# Nanobody design review: an FCD domain-containing protein from Hyphomicrobiales

Target sequence: MQLRHLREAERHVAEGERHIADQEERIAVMDRAGHETQLALELLATYQTALASHIAHRDLIIYEISRRS

Starting nanobody, numbered sequentially along the chain: EVQLQESGGGLVQAGGSLRLSCAASGSIFNFLLLGWYRQAPGKQREVVAVITGGGKLLYVDSVKGRFTISRDNAKNTVYLQMNSLKPEDTAVYYCNVERMDFPFSSEWGKGTLVTVSS

Modelled complex:
């Protein structure tokens, strides 16, 4: 059970990381085109906060596994 | 999966107003970001106005004071009130919801065209 939860948590972290990378690329394209990027940067910050929650969840699962072994 | 459908676009003269609606096929109250993007011909899609999951309203500077985003949770609908429209607001407007509900997801409507004539 806990190893299955760990694998799912790791997948969710990876998906969040990919989403952030996509947003960073979109911001870079906007910046090169001379568009304002301030709102897009606020969205990036929102994504980073959400990813931090997924990372904390994964780390708790890792801690619980190590405590039982 | 939530399906999104925009309506309310059309042709309007500069200085005019339009109200866009985005109806969702299911609940949209549990979201990371909910709002409106637009894509003008030959340009990249850009964020216009969003509501965060915490209720903060964010607008791109070019629409501040002219556009207002709102929602009606009972109708699963988000709105964009567009006042004092300018020709540079001409674009296809898209509704979007993003969630962090395992897995991360992003849903888009098909878009509604807004044309502002000078």
């Amino acid at each position: 059970m806990q190893l299955r939860h760990l694998r799912e948590a790791e997948r969710h972290v990876a998906e969040g990381e990919r989403h952030i990378a996509d947003q960073e690329e979109r911001i870079a394209v906007m910046d090169r085109a001379g568009h304002e990027t301030q709102l897009a940067l606020e969205l990036l910050a929102t994504y980073q906060t959400a990813l931090a929650s997924h990372i904390a969840h994964r780390d708790l699962i890792i801690y619980e596994i190590s405590r039982r072994s | 999966e939530v399906q999104l459908q925009e309506s309310g676009g059309g042709l309007v003269q500069a200085g005019g107003s339009l109200r866009l609606s985005c109806a969702a096929s299911g609940s949209i109250f549990n979201f990371l970001l909910l709002g409106w993007y637009r894509q003008a011909p030959g340009k990249q899609r850009e964020v216009v106005a969003v509501i965060t999951g915490g209720g903060k309203l964010l607008y791109v500077d070019s629409v501040k004071g002219r556009f207002t985003i709102s929602r009606d949770n009972a109708k699963n609908t988000v709105y964009l009130q567009m006042n004092s429209l300018k020709p540079e607001d001409t674009a296809v407007y898209y509704c979007n919801v993003e969630r962090m509900d395992f897995p991360f997801s992003s849903e888009w409507g098909k878009g509604t065209l807004v044309t502002v004539s000078s």

Every structure and binding effect described here is a computed prediction, not a measurement.

## Step 1: L58P, F102P and F104Y

Combining L58P in CDR2 with F102P and F104Y in CDR3 gives a much poorer predicted binder than the starting design. Originally, L58 rests against target L39 and E42, F102 against target H12 and H54, and F104 against target H19. The variant has no reliable placement on the target. The prolines may distort the backbone as well as remove packing surface, but their effects cannot be separated from the tyrosine's.

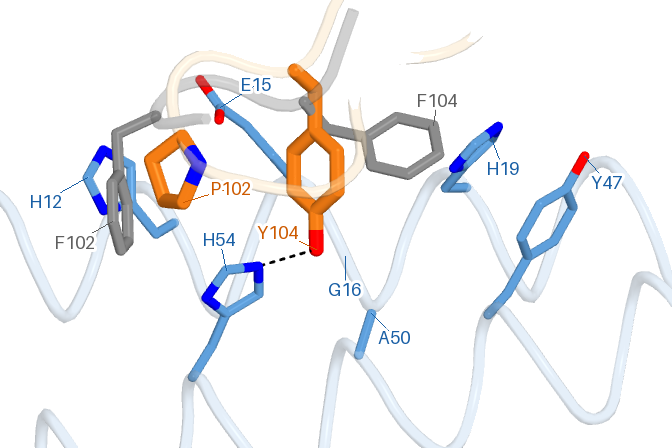
F104Y and F102P near target H12, H19 and H54, with old side chains gray, new ones orange and target residues blue. In every panel, a dashed line is a polar contact in that particular model; the description keeps to bonds found in a majority of the models.

## Step 2: L32F, L33S and L58V

With L32F and L33S in CDR1, plus L58V, the nanobody is expected to be a much weaker binder. Both CDR1 leucines lie against target T46 and Y47, with L32 also reaching target A50 and L33 target L43. Serine probably covers this largely nonpolar patch poorly, although the new contacts are uncertain and the other mutations may contribute.

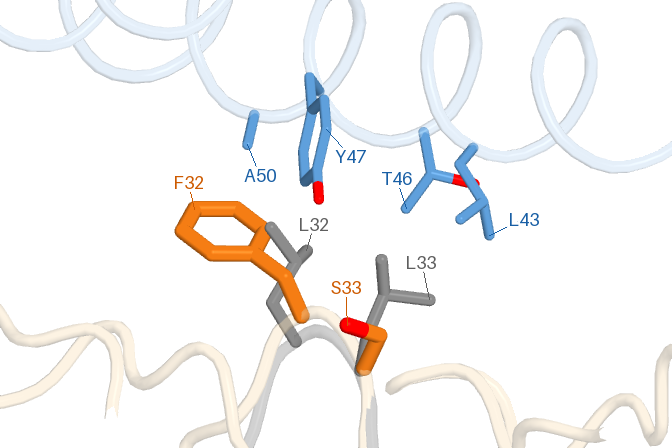
L32F and L33S overlaid on the earlier pose, beside target L43, T46, Y47 and A50.

## Step 3: V50F, L58V and F102L

V50F in CDR2, together with L58V and F102L, makes a far poorer predicted binder. Binder V50 only grazes target L43. A ring could crowd that spot, while the smaller side chains at 58 and 102 could lose reach, but no dependable complex is available to check either idea.

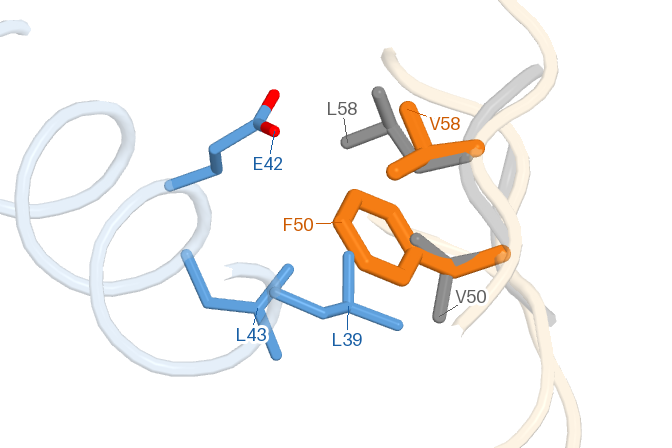
L58V and V50F superimposed on the earlier pose, near target L39, E42 and L43.

## Step 4: M100Q

The single CDR3 mutation M100Q yields a poorer predicted binder. Methionine lies against target A50 and H54, whereas the glutamine variant cannot be placed with confidence. The two side chains are similar in length, which suggests that methionine's nonpolar character is what suits this site.

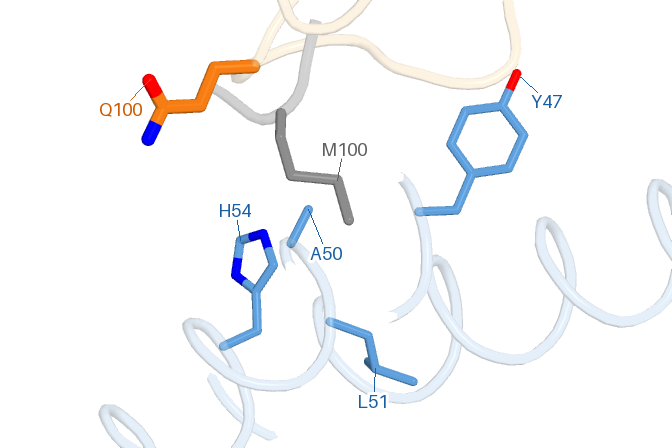
M100Q laid over the earlier pose, with target Y47, A50, L51 and H54.

## Step 5: L33R

L33R alone is expected to produce a much weaker binder. Leucine nestles against target L43, T46 and Y47, and with arginine no convincing binding mode emerges. The likely cost is burying a long, charged side chain against an uncharged stretch of helix.

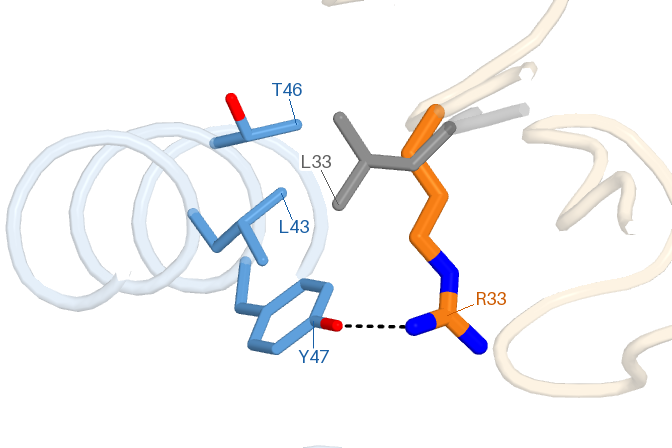
L33R beside target L43, T46 and Y47.

## Step 6: L33F

L33F leaves predicted binding about unchanged. The ring meets the same target residues as leucine, L43, T46 and Y47, so the site appears to tolerate a larger hydrophobic group. Elsewhere, binder S62 gains hydrogen bonding to target E36 and F104 reaches target G16, while binder K56 loses its salt bridge to target E42 and M100 its packing with target H54. The starting design remains the running best.

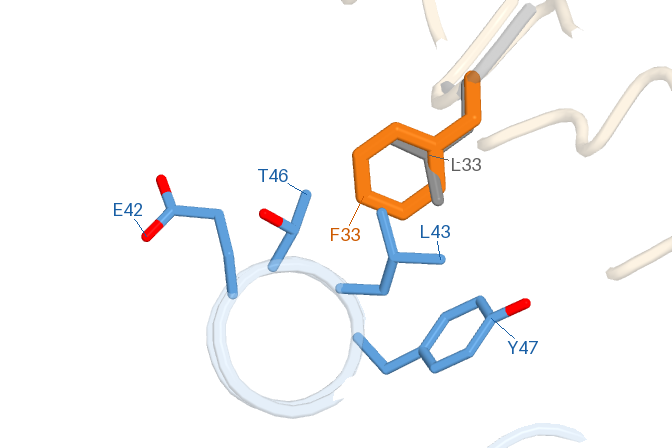
L33F with target E42, L43, T46 and Y47.

## Step 7: M100V, F102S and F104T

The CDR3 combination M100V, F102S and F104T is a poorer predicted binder. The original side chains together cover target H12, H19, A50 and H54. Every replacement is smaller and two are polar, so lost packing is a plausible cause, though the variant's position on the target is unresolved.

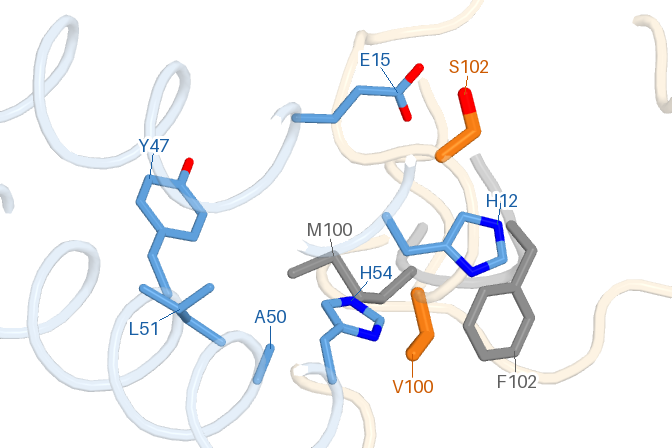
M100V and F102S near target H12, A50 and H54.

## Step 8: P103A

P103A in CDR3 gives a much better predicted binder and becomes the running best. Proline only brushes target R11, H12 and E15, and alanine makes no lasting contact, so the benefit is probably indirect: removing proline's backbone constraint may let the loop settle differently.

Binder F102 now lies among target E15, G16, H19, Y47, A50 and H54. Binder T52, V60 and D101 gain contact with target T46, L39 and H12, respectively. Meanwhile, L32 leaves target A50, L33 leaves target T46, and binder E98 hydrogen-bonds to target H19 instead of Y47.

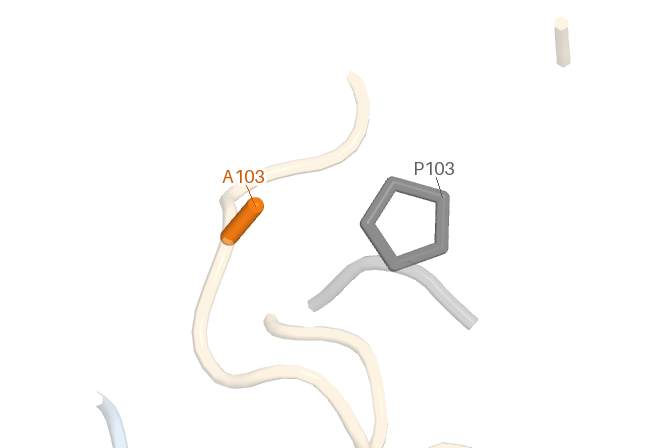
P103A, with the previous binder superimposed on the new pose.

## Step 9: T52L, G54D and L58D

Adding T52L, G54D and L58D to CDR2 of the P103A design makes it a poorer predicted binder. T52's packing with target T46 gives way to a glancing leucine contact with target L43 and T46. Binder position 54 has no stable contact before or after. D58 still meets target L39 but brings a negative charge near target E42, a likely source of repulsion. Framework K43, Q44 and V47 pick up target H35, V29 and L43, respectively, while M100 loses target A50.

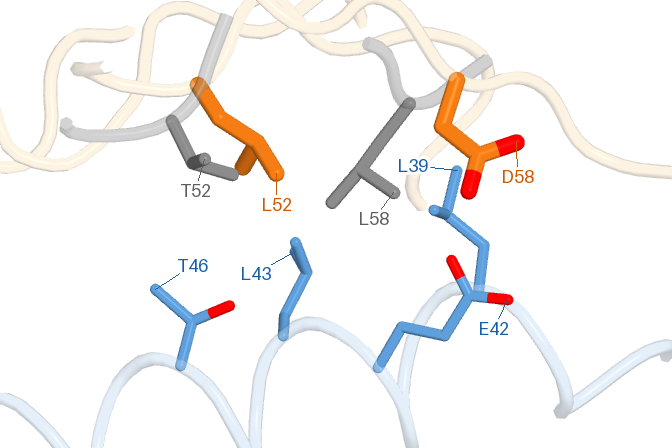
L58D and T52L alongside target L39, E42, L43 and T46.

## Step 10: L32N, V50F and L58F

A much weaker binder is expected from L32N, V50F and L58F. Asparagine puts a polar group where leucine meets target T46 and Y47, and the two rings add bulk near target L39, E42 and L43. Crowding is conceivable, but without a trustworthy pose the cause stays open.

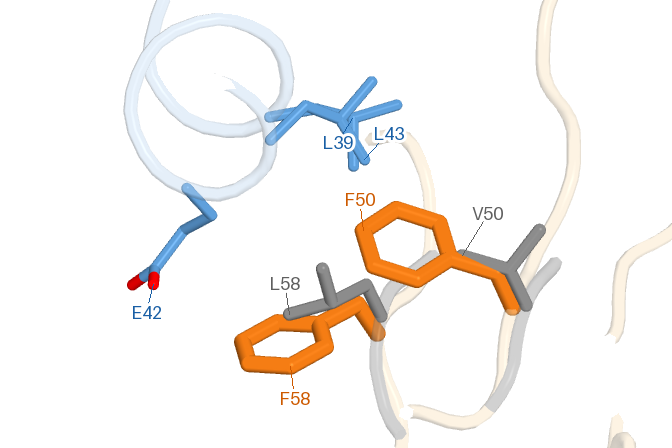
L58F and V50F overlaid on the earlier pose, near target L39, E42 and L43.

## Step 11: T52L

On its own, T52L makes a far poorer predicted binder. Leucine again only skims target L43 and T46, where threonine sits against T46. Binder E98 regains its hydrogen bond and packing with target Y47, evidently without compensating. The compact threonine seems to fit here in a way that extra hydrophobic bulk cannot replace.

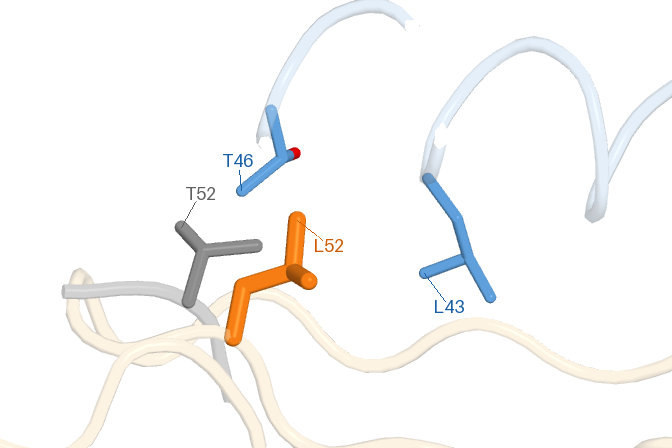
T52L next to target L43 and T46.

## Step 12: L58D

The L58D single mutant is expected to be a much weaker binder. Aspartate retains contact with target L39 but replaces leucine's packing against target E42 with a close approach of like charges. The nanobody shifts, losing the salt bridge from K56 to target E42 and the contacts of T52 with target T46 and M100 with target A50. Repulsion plausibly drives this movement. The contacts do not explain why T52L and L58D each fare worse alone than together with G54D.

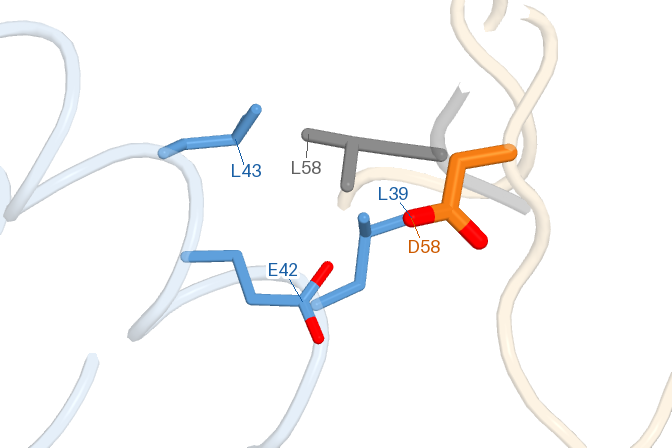
L58D beside target L39, E42 and L43.

## Step 13: E98A

E98A in CDR3 results in a much poorer predicted binder. Alanine cannot make glutamate's hydrogen bond to target H19, and the variant has no well-defined bound position. This points to E98 as a polar anchor within a largely hydrophobic interface.

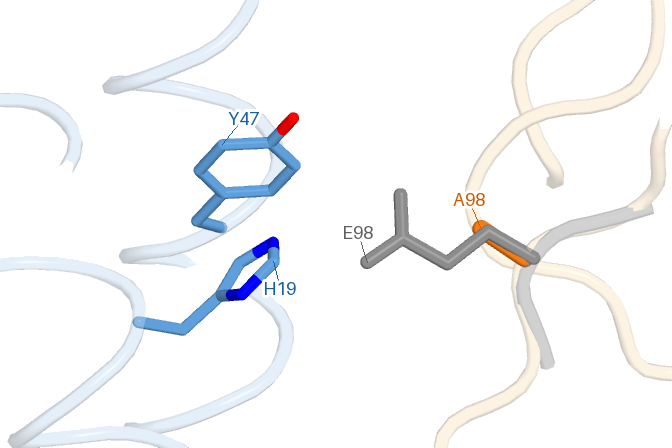
E98A laid over the earlier pose, with target H19 and Y47.

## Step 14: Y59W, M100Q and F102T

Y59W in CDR2, joined by M100Q and F102T, is expected to give a far weaker binder. Y59 only grazes target L39, whereas M100 meets target A50 and F102 fills the site lined by target H19, Y47 and H54. The new contacts cannot be trusted. Losing that ring is a reasonable suspect, but M100Q is already unfavorable alone in the starting design.

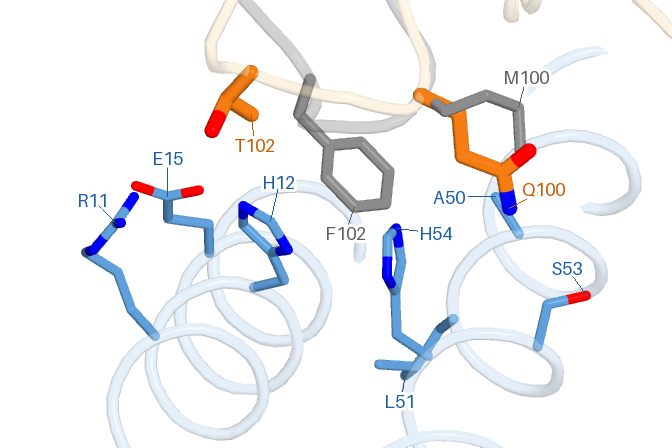
F102T and M100Q superimposed on the earlier pose, near target H12, E15, A50 and H54.

## Step 15: L32V, V50T and F102T

Together, L32V, V50T and F102T make a much poorer predicted binder. They shorten a side chain facing target T46 and Y47, add a hydroxyl near target L43, and again remove the ring between target H19 and H54. Each could erode nonpolar packing, though no reliable complex shows which matters.

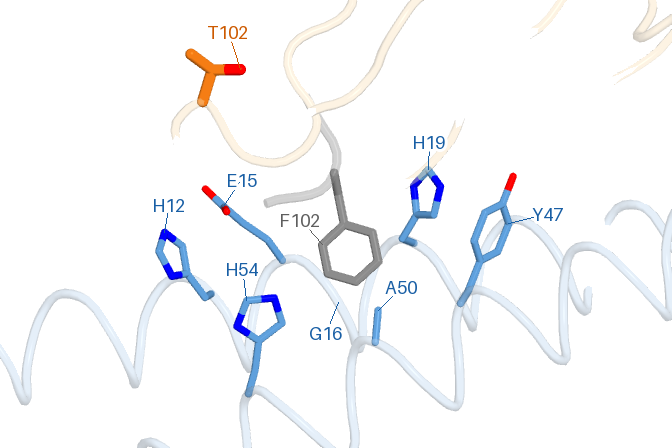
F102T overlaid on the earlier pose, among target E15, G16, H19, Y47, A50 and H54.

## Step 16: L33Y, L58F and E98L

The variant carrying L33Y, L58F and E98L is a far poorer predicted binder. Rings replace the leucines that meet target L43 and Y47 and target L39 and E42, and the docking becomes uncertain. Leucine at 98 cannot hydrogen-bond to target H19, which echoes E98A, but the added bulk may also count.

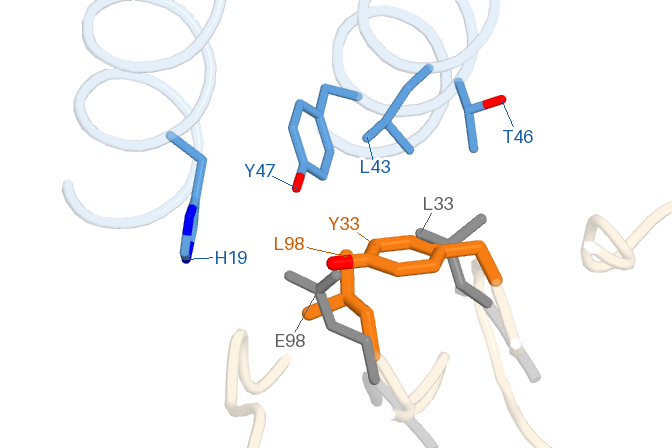
L33Y and E98L near target H19, L43, T46 and Y47.

## Step 17: V50N

With V50N alone, the design is expected to be a much weaker binder. Valine makes only slight contact with target L43, yet its replacement leaves no credible pose. So light a contact hardly explains the loss; perhaps the amide is buried without hydrogen-bond partners or disturbs the nanobody's own packing.

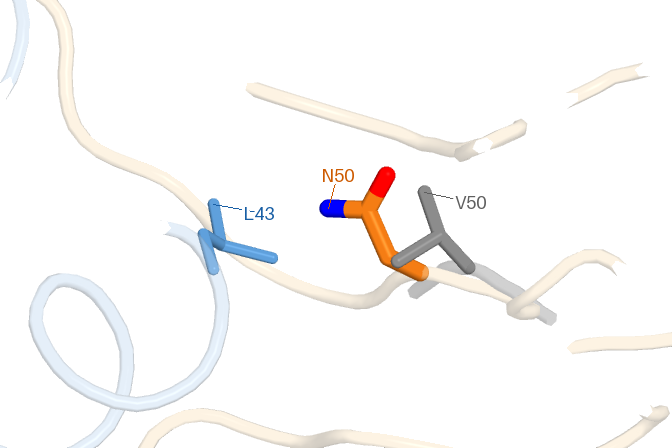
V50N next to target L43.

## Step 18: L32M, Y59H and A103K

L32M, Y59H and A103K produce a better predicted binder, and all three are carried into the running best. M32 gives up leucine's contacts with target T46 and Y47, H59 brushes target L39 as tyrosine does, and K103 reaches target H12, where alanine has no steady partner.

The nanobody also repositions. Framework Q44 meets target R26 and V29, and framework E46 meets target M30. T52 loses target T46, and both the K56 salt bridge and L58 packing with target E42 disappear. F104 now occupies the site previously held by F102. The broader framework contact may contribute to the gain, which cannot be assigned to any one mutation.

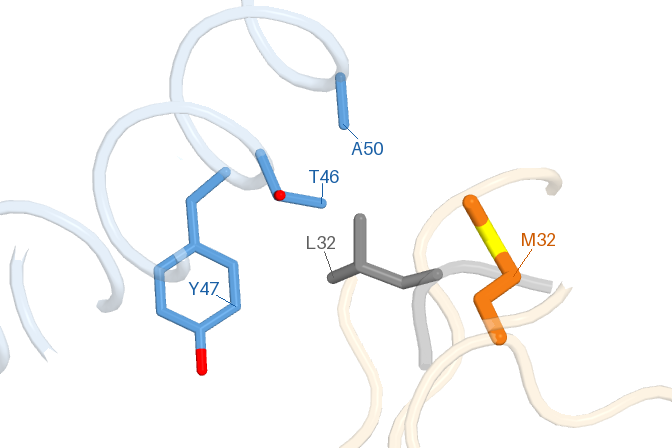
L32M with target T46, Y47 and A50.

## Step 19: L58F, K103Y and F104G

Against the new running best, L58F, K103Y and F104G give a much poorer predicted binder. Beforehand, L58 touches target L39, K103 touches target H12, and F104 sits among target E15, G16, H19, Y47, A50, L51 and H54. Glycine would leave that site empty, a likely cost, although the variant cannot be reliably placed and F104G is not tested alone.

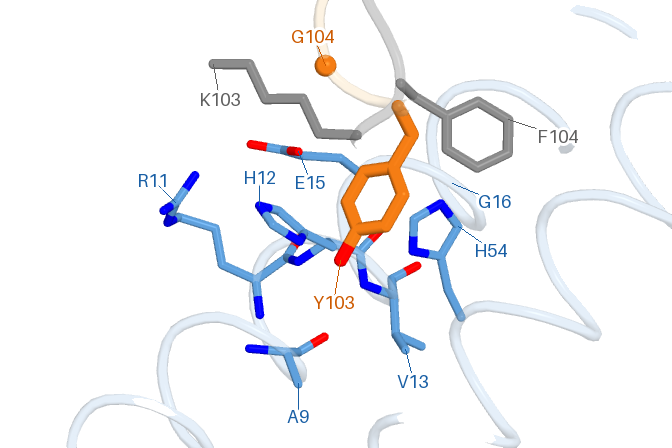
F104G and K103Y laid over the earlier pose, near target H12, E15, G16 and H54.

## The overall best design

The best design comes from step 18 and differs from the start by L32M, Y59H and P103K. It is a far better predicted binder than the starting nanobody, and its interface is modelled with moderate confidence.

Final sequence: EVQLQESGGGLVQAGGSLRLSCAASGSIFNFMLLGWYRQAPGKQREVVAVITGGGKLLHVDSVKGRFTISRDNAKNTVYLQMNSLKPEDTAVYYCNVERMDFKFSSEWGKGTLVTVSS

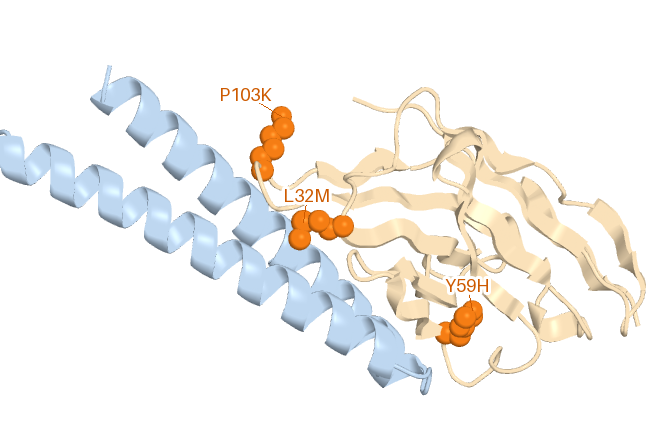
The whole final complex, with the target pale blue, the binder pale orange and side chains that differ from the start as orange spheres.

## What this target wants from a binder

The predictions favor a CDR3 phenylalanine between the target helices bearing H19 and Y47, supplied in the final design by F104. Beside it, they favor glutamate at 98, hydrogen-bonding to target H19 and Y47, and nonpolar methionine at 100, against target T46, Y47 and A50. At binder position 103, alanine does much better than proline, and lysine works in the final combination.

Around target L39 and L43, the preference is for moderately sized hydrophobic side chains on the binder: leucine at 33 (phenylalanine does about as well in the starting design), valine at 50 and leucine at 58. The framework extends the interface, with Q44 and E46 reaching target R26, V29, M30 and H35, V47 and V60 covering target L39, and S62 hydrogen-bonding to target E36. No mutation tests these framework contacts.

The predictions argue against arginine at binder position 33, asparagine at 50, leucine at 52, alanine at 98, glutamine at 100 and aspartate at 58, next to target E42. Removing the CDR3 phenylalanines or adding rings at 50 and 58 also looks unfavorable, though that evidence comes only from combined mutations.